User: The target is a YbjN domain-containing protein from Rhodobacterales, possibly a single domain of it: MRFASTILTAALVAGAANAQSYVTAADPQTVIDQLQTMGYRASYEPYDSGRPRVLTGIAGVNTSIAFYGCLDDMSSCQTLMFTSGMDMPDGSSTATINNWNQSRIYTRAFLDENNDPYFVMPIPRGQDMSAEDFSRLMNIWEDAVIDFTDEIGFER

The starting design is a 67-residue minibinder: MIEKPAGLTTIDTKIDKDGNEYQFHIALDESGDFYLIKKQGDKIVKVRKLTDDEAISILLTGIFIEL

Predicted complex (target, then binder):
């Protein structure tokens, strides 16, 4: 008869309470930090107006993450917008842009006066995102960049 | 004063009761600001700077209020 007295001491690992790191439009540094944690380059380059903007590269294409819903002094922003513009020697066409906009729900495409395409992904709410939430937005944007550049014929 | 937009997209075409056709564009300028532009043919008849909330809403829905 074996008496196995296995006293399983549940070691309560009293970990130090850590503040959750969130990505929020109210603090551009949180966007920079999360991009760098994910392995993307990130640089802070606000518009001349003071509107916050973070520059990065996704799928071999330059991406701007601009900050919106800001106070008049460009602080306390509430949302993000992913933006990319492509300089194309012959540009694109209204028909191509309209076809994209009719078939996609996350992005809106534009032509400038030189018919160079731009497209944006507005984020309805850019506050208190987890790292996972931001990663999902990055994945959606990366897929959109690949599909849009294929649609317009831009070499990445 | 509104400068040249960096990018434009047509979001609607409307016809008034007299049969006049207008095109409405949302435009992004080099300062990151959005504008609603009303055109008749090639003529800009009105330019209105959008608030950030208006711009996001229009970009997501395509729905705008003409003011």
């Amino acid at each position: 008869m074996r008496f196995a007295s296995t006293i399983l001491t549940a070691a309560l690992v009293a970990g130090a309470a850590n503040a959750q790191s969130y990505v929020t439009a109210a603090d551009p540094q949180t966007v920079i930090d999360q991009l760098q944690t994910m392995g993307y380059r990130a640089s802070y380059e606000p518009y001349d107006s003071g509107r916050p903007r973070v520059l990065t590269g996704i799928a071999g294409v330059n991406t701007s993450i601009a900050f919106y819903g800001c106070l008049d002094d460009m602080s306390s922003c509430q949302t993000l917008m992913f933006t990319s513009g492509m300089d194309m020697p012959d540009g694109s066409s209204t028909a191509t842009i309209n076809n994209w906009n009719q078939s996609r729900i996350y992005t809106r495409a534009f032509l400038d006066e030189n018919n160079d395409p731009y497209f944006v992904m507005p984020i309805p709410r850019g506050q208190d995102m987890s790292a996972e939430d931001f990663s999902r937005l990055m994945n959606i944007w990366e897929d959109a960049v690949i599909d849009f550049t294929d649609e317009i014929g831009f070499e990445r | 004063m509104i400068e040249k937009p960096a990018g434009l997209t047509t979001i609607d075409t409307k016809i008034d009761k007299d049969g006049n056709e207008y095109q409405f564009h949302i435009a992004l300028d080099e300062s990151g600001d959005f504008y609603l532009i009303k055109k008749q043919g090639d003529k800009i008849v009105k330019v209105r700077k959008l608030t950030d909330d208006e711009a996001i809403s229009i970009l997501l829905t395509g729905i705008f209020i003409e003011l």

Where do they meet?

Reply: The site spans target strands carrying Tyr68, Met81, Arg108 and Phe110, and loops carrying Arg51, Gly69, Pro122 and Pro124. All structures and outcomes here are computed, with each verdict coming from a predicted interface and none from an experiment. Each variant is compared with the template, the best design so far.

User: What happens with Leu60 to Met, in the binder's helix?

Reply: The mutation is computed to be neutral. Methionine rests against the target's Pro122 and Pro124 as leucine does, so either flexible, nonpolar side chain seems to suit these rings.

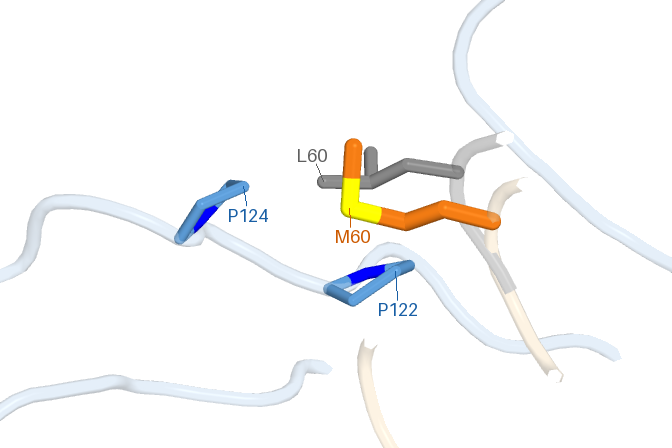
Leu60 to Met beside Pro122 and Pro124, with the old side chain gray, the new one orange and target residues blue. In every panel, a dashed line is a polar contact in that particular model; some don't hold up in repeat predictions, and the text doesn't count them.

User: And Asp52 to Phe, in the same helix?

Reply: This variant is expected to be a far weaker binder. Aspartate forms a salt bridge with the target's Arg51, lies against Tyr68 and Gly69, and hydrogen bonds to the backbone of Gly69 and Cys70. Phenylalanine cannot supply those polar interactions, and the binder is no longer placed reliably.

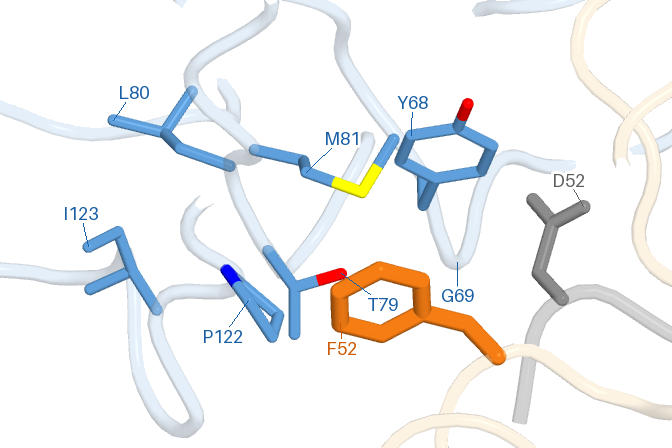
Asp52 to Phe, with target residues including Tyr68, Gly69 and Met81.

User: What about Ser31 to Met, in a binder loop?

Reply: Predicted binding stays about level. Serine only grazes the target, whereas methionine meets its Asp48 and Ser49 and makes a backbone hydrogen bond to Ser49. The binder's Thr9 and Leu59 lose touch with target Arg108, perhaps offsetting the gain.

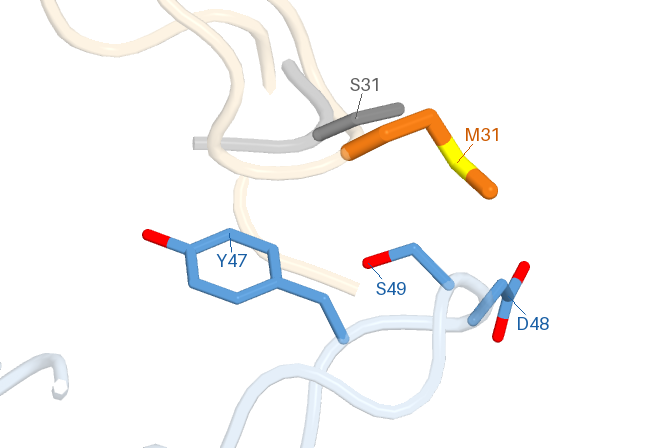
Ser31 to Met near the target's Tyr47, Asp48 and Ser49.

User: How does Asp52 to Leu fare?

Reply: It is computed to be strongly unfavorable, with no dependable binding geometry. Leucine is closer to aspartate in size, but has no charge for the target's Arg51 and no side-chain oxygen to accept hydrogen bonds.

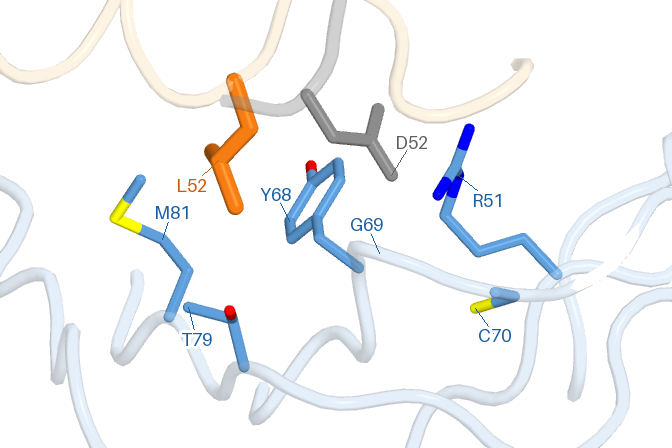
Asp52 to Leu, with target residues including Arg51, Gly69 and Cys70.

User: And Gly7 to Ile, in the binder's N-terminal loop?

Reply: The variant is expected to bind about as well as the template. Glycine skims target residues Phe110 to Asp112, while isoleucine reaches Tyr118. That added nonpolar contact comes with the binder's Thr9 and Leu59 leaving target Arg108.

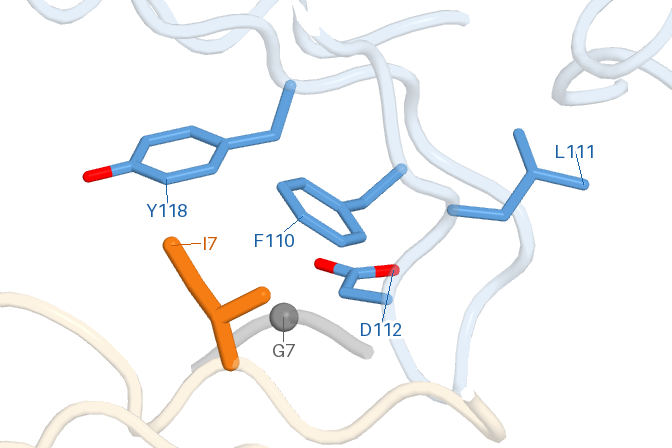
Gly7 to Ile near the target's Phe110, Leu111, Asp112 and Tyr118.

User: What does Asp53 to Gln do in the helix?

Reply: It makes little computed difference. A faint contact with the target's Gly69 gives way to one with Gln78, suggesting a peripheral position.

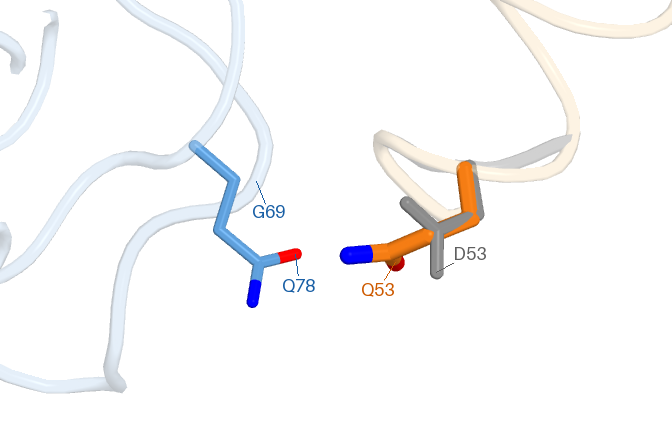
Asp53 to Gln near the target's Gly69 and Gln78.

User: And Leu59 to Gln, further along the helix?

Reply: A weaker binder is expected. Leucine nestles against the target's Met81, Arg108, Phe110 and Val120. Glutamine keeps Met81 and Val120 and hydrogen bonds to Arg108, but loses Phe110, as does the binder's Ile26. The backbone bond from binder Leu8 to target Leu111 also goes. Despite gains elsewhere, a polar amide seems poorly suited to this largely greasy patch.

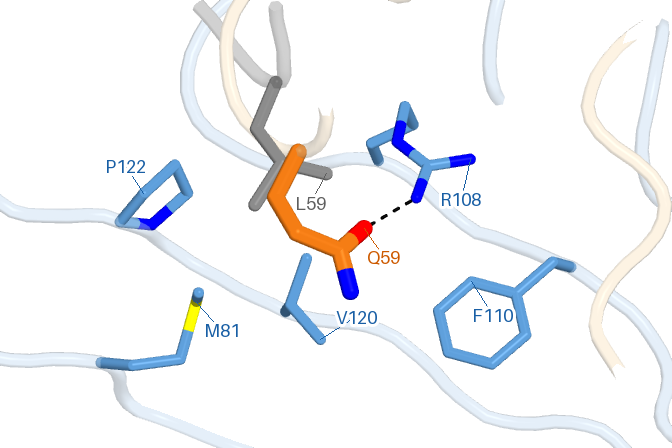
Leu59 to Gln among the target's Met81, Arg108, Phe110, Val120 and Pro122.

User: What about Ala6 to Gly, in the N-terminal loop?

Reply: This is computed to be neither favorable nor unfavorable. Alanine only brushes the target's Asp112 and Tyr118, and glycine stays similarly loose near Leu111 to Glu113, so the methyl group probably contributes little.

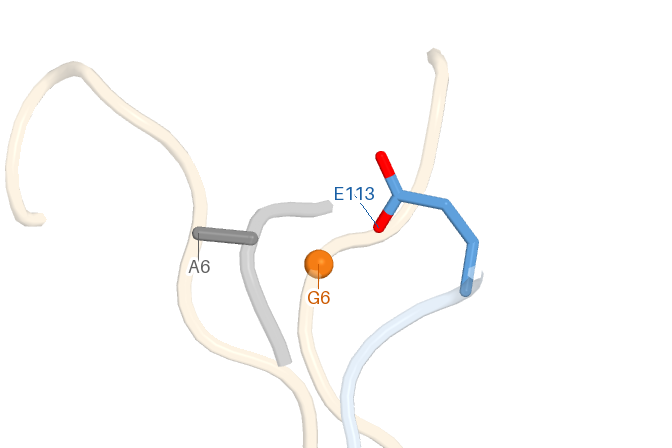
Ala6 to Gly near the target's Glu113.

User: How about Leu60 to Phe?

Reply: The mutation is computed to be unfavorable. Phenylalanine retains the target's Pro122 and Pro124 and adds a backbone hydrogen bond to Arg108. However, the binder's Ile26 and Leu59 lose target Phe110, and Thr9 loses Arg108. The rigid ring may disturb neighboring packing in a way that methionine does not.

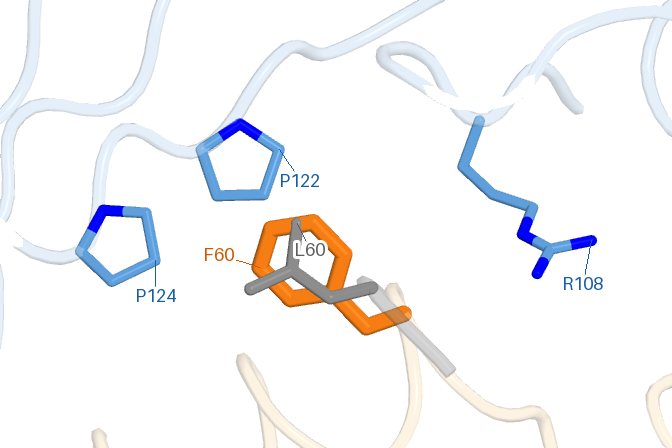
Leu60 to Phe beside the target's Arg108, Pro122 and Pro124.

User: And Asp52 to Gln?

Reply: The result is expected to be a much weaker binder, and its placement is uncertain. Glutamine can hydrogen bond, but is longer and uncharged, so polarity alone apparently cannot replace aspartate's fit with the target's Arg51 and nearby backbone.

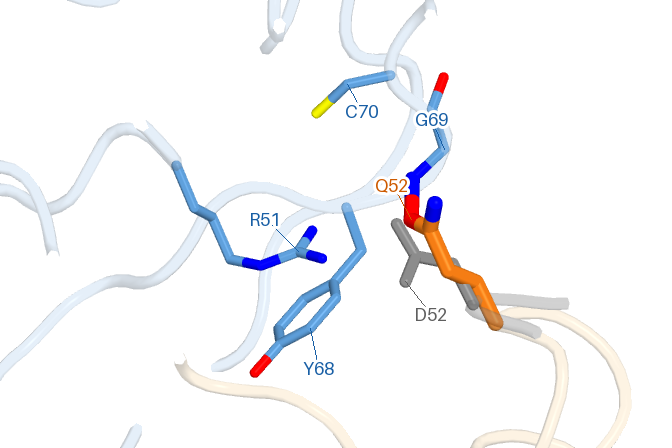
Asp52 to Gln near the target's Arg51, Tyr68, Gly69 and Cys70.

User: What about Asp52 to Pro?

Reply: Proline is computed to be highly unfavorable, again leaving the docking unresolved. Like the other replacements, it removes the carboxylate that pairs with the target's Arg51, the likeliest shared cause.

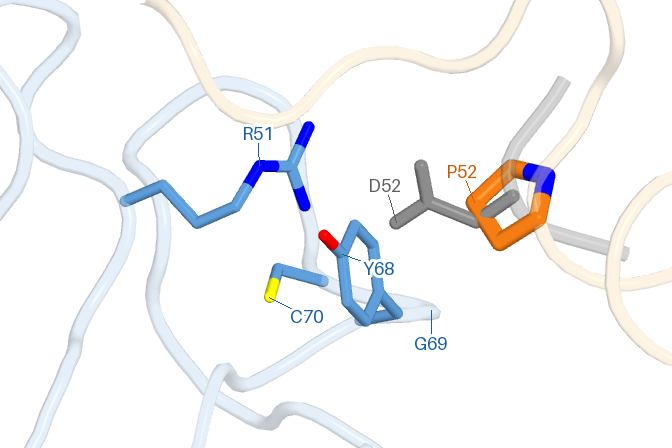
Asp52 to Pro near the target's Arg51, Tyr68, Gly69 and Cys70.

User: And Asp33 to Ala, in the binder's third strand?

Reply: This variant is expected to be a weaker binder. Asp33 also forms a salt bridge with the target's Arg51, while alanine makes no lasting contact. The arginine appears to favor an acidic partner here too, though the penalty is smaller than at binder position 52.

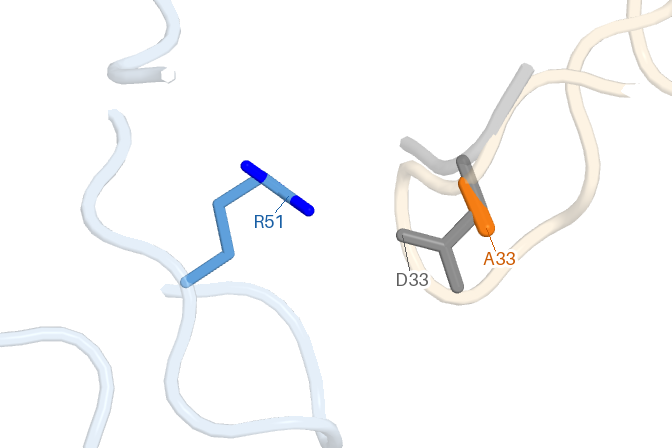
Asp33 to Ala near the target's Arg51.

User: What happens with Ile56 to Phe, in the helix?

Reply: It is expected to give a stronger binder, and this variant becomes the template. Isoleucine reaches only the target's Pro122, while phenylalanine also meets Tyr68, Thr79, Leu80 and Met81. The ring seems to fill spare room against the target's strands. That apparently outweighs binder Leu59 losing target Met81 and Val120, and binder Asp52 losing its bond to Cys70.

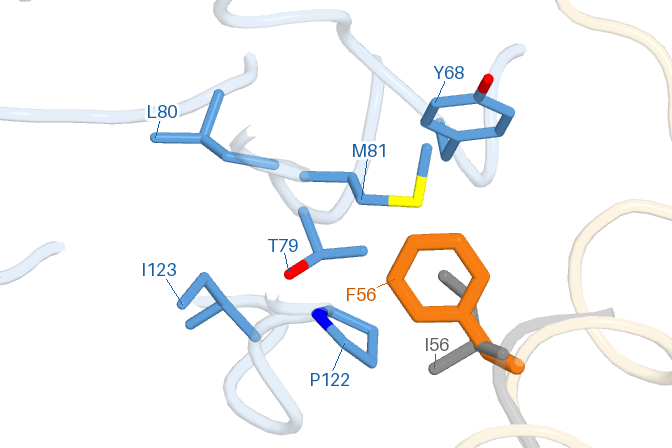
Ile56 to Phe among target residues including Tyr68, Thr79, Met81 and Pro122.

User: With Phe56 in place, what about Gly32 to Tyr, in the third strand?

Reply: The mutation is computed to be strongly favorable, so the template now carries Tyr32 and Phe56. Glycine offers just a backbone hydrogen bond to the target's Tyr68. Tyrosine keeps it and lays its ring against Tyr47 and Thr83. The binder also shifts: its Ile11 gains target Arg108 and Phe110, its Thr9 moves from Arg108 to Asp112, and its Leu8 loses the backbone bond to Leu111. Both the ring and the repositioning may contribute.

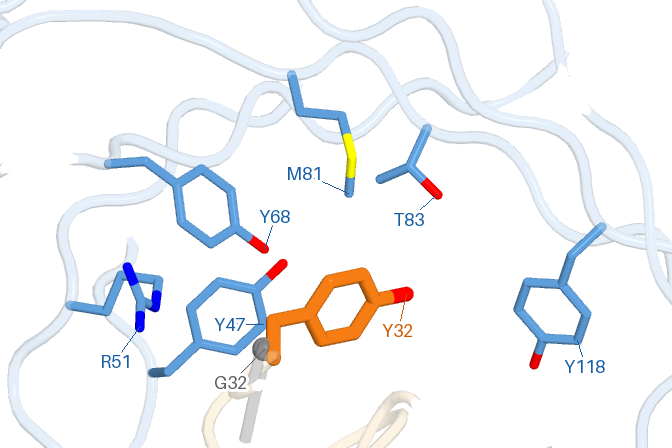
Gly32 to Tyr among target residues including Tyr47, Tyr68 and Thr83.

User: And Leu59 to Ser on this template?

Reply: A far weaker binder is expected. Leu59 now sits against the target's Pro122, whereas serine scarcely reaches Arg108, and the binder's Leu60 loses Pro122 as well. A small polar group probably leaves this nonpolar surface poorly covered.

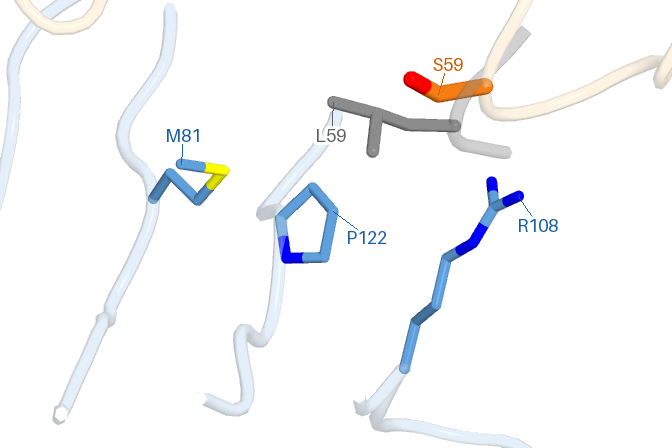
Leu59 to Ser near the target's Met81, Arg108 and Pro122.

User: What about Glu30 to Leu, in a binder loop?

Reply: The computed effect is roughly nil. Glutamate lies near the like-charged Asp48 of the target, and leucine only skirts Tyr47 and Asp48. Removing the apparent repulsion brings no clear benefit, which the contacts do not explain.

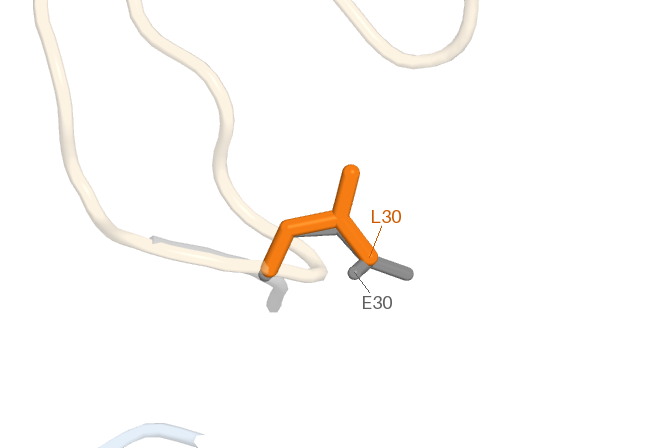
Glu30 to Leu, with no target residue close enough to be drawn.

User: And Leu59 to Arg?

Reply: This is computed to be very unfavorable. Arginine lies against the target's Arg108, bringing positive charges together, and binder positions 59 and 60 both lose Pro122. Repulsion may add to the cost, but glutamine and serine also fare poorly, pointing to the loss of leucine's nonpolar packing.

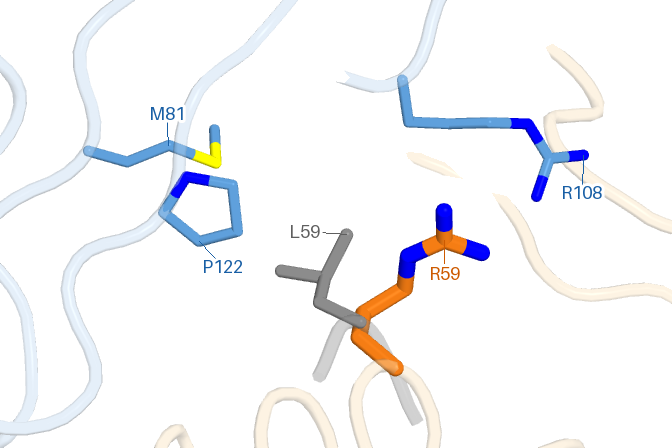
Leu59 to Arg near the target's Met81, Arg108 and Pro122.

User: Which design is best overall?

Reply: The template with Ile56 to Phe and Gly32 to Tyr. Its interface is confidently predicted, and it is expected to be a far stronger binder than the start: MIEKPAGLTTIDTKIDKDGNEYQFHIALDESYDFYLIKKQGDKIVKVRKLTDDEAFSILLTGIFIEL

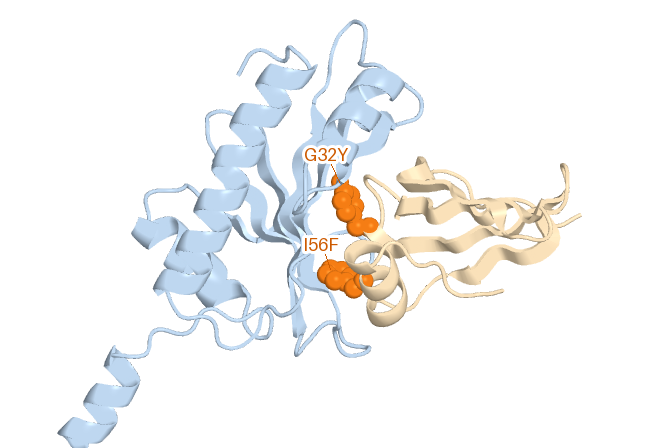
The final complex, with the target pale blue, the binder pale orange and the side chains at Tyr32 and Phe56 as orange spheres.

User: What does this target want from a binder?

Reply: The predictions favor aspartates at binder positions 52 and 33, both facing the target's Arg51, with Asp52 also bonding to the target's backbone. They favor aromatic rings at binder position 32, against target Tyr47 and Thr83, and at 56, against Tyr68, Thr79 and Pro122. Near the target's prolines, they favor leucine at binder position 59 and leucine or methionine at 60. The binder's Ile11, Ile26 and Leu28 cover target Phe110, and its Phe34 meets Tyr68 and Met81, though no variant tests these.

The computed outcomes argue against removing either aspartate, putting a polar or charged side chain at 59, or using phenylalanine at 60. Binder positions 6, 7, 30, 31 and 53 tolerate the mutations tried, but extra contact there brings no clear predicted gain.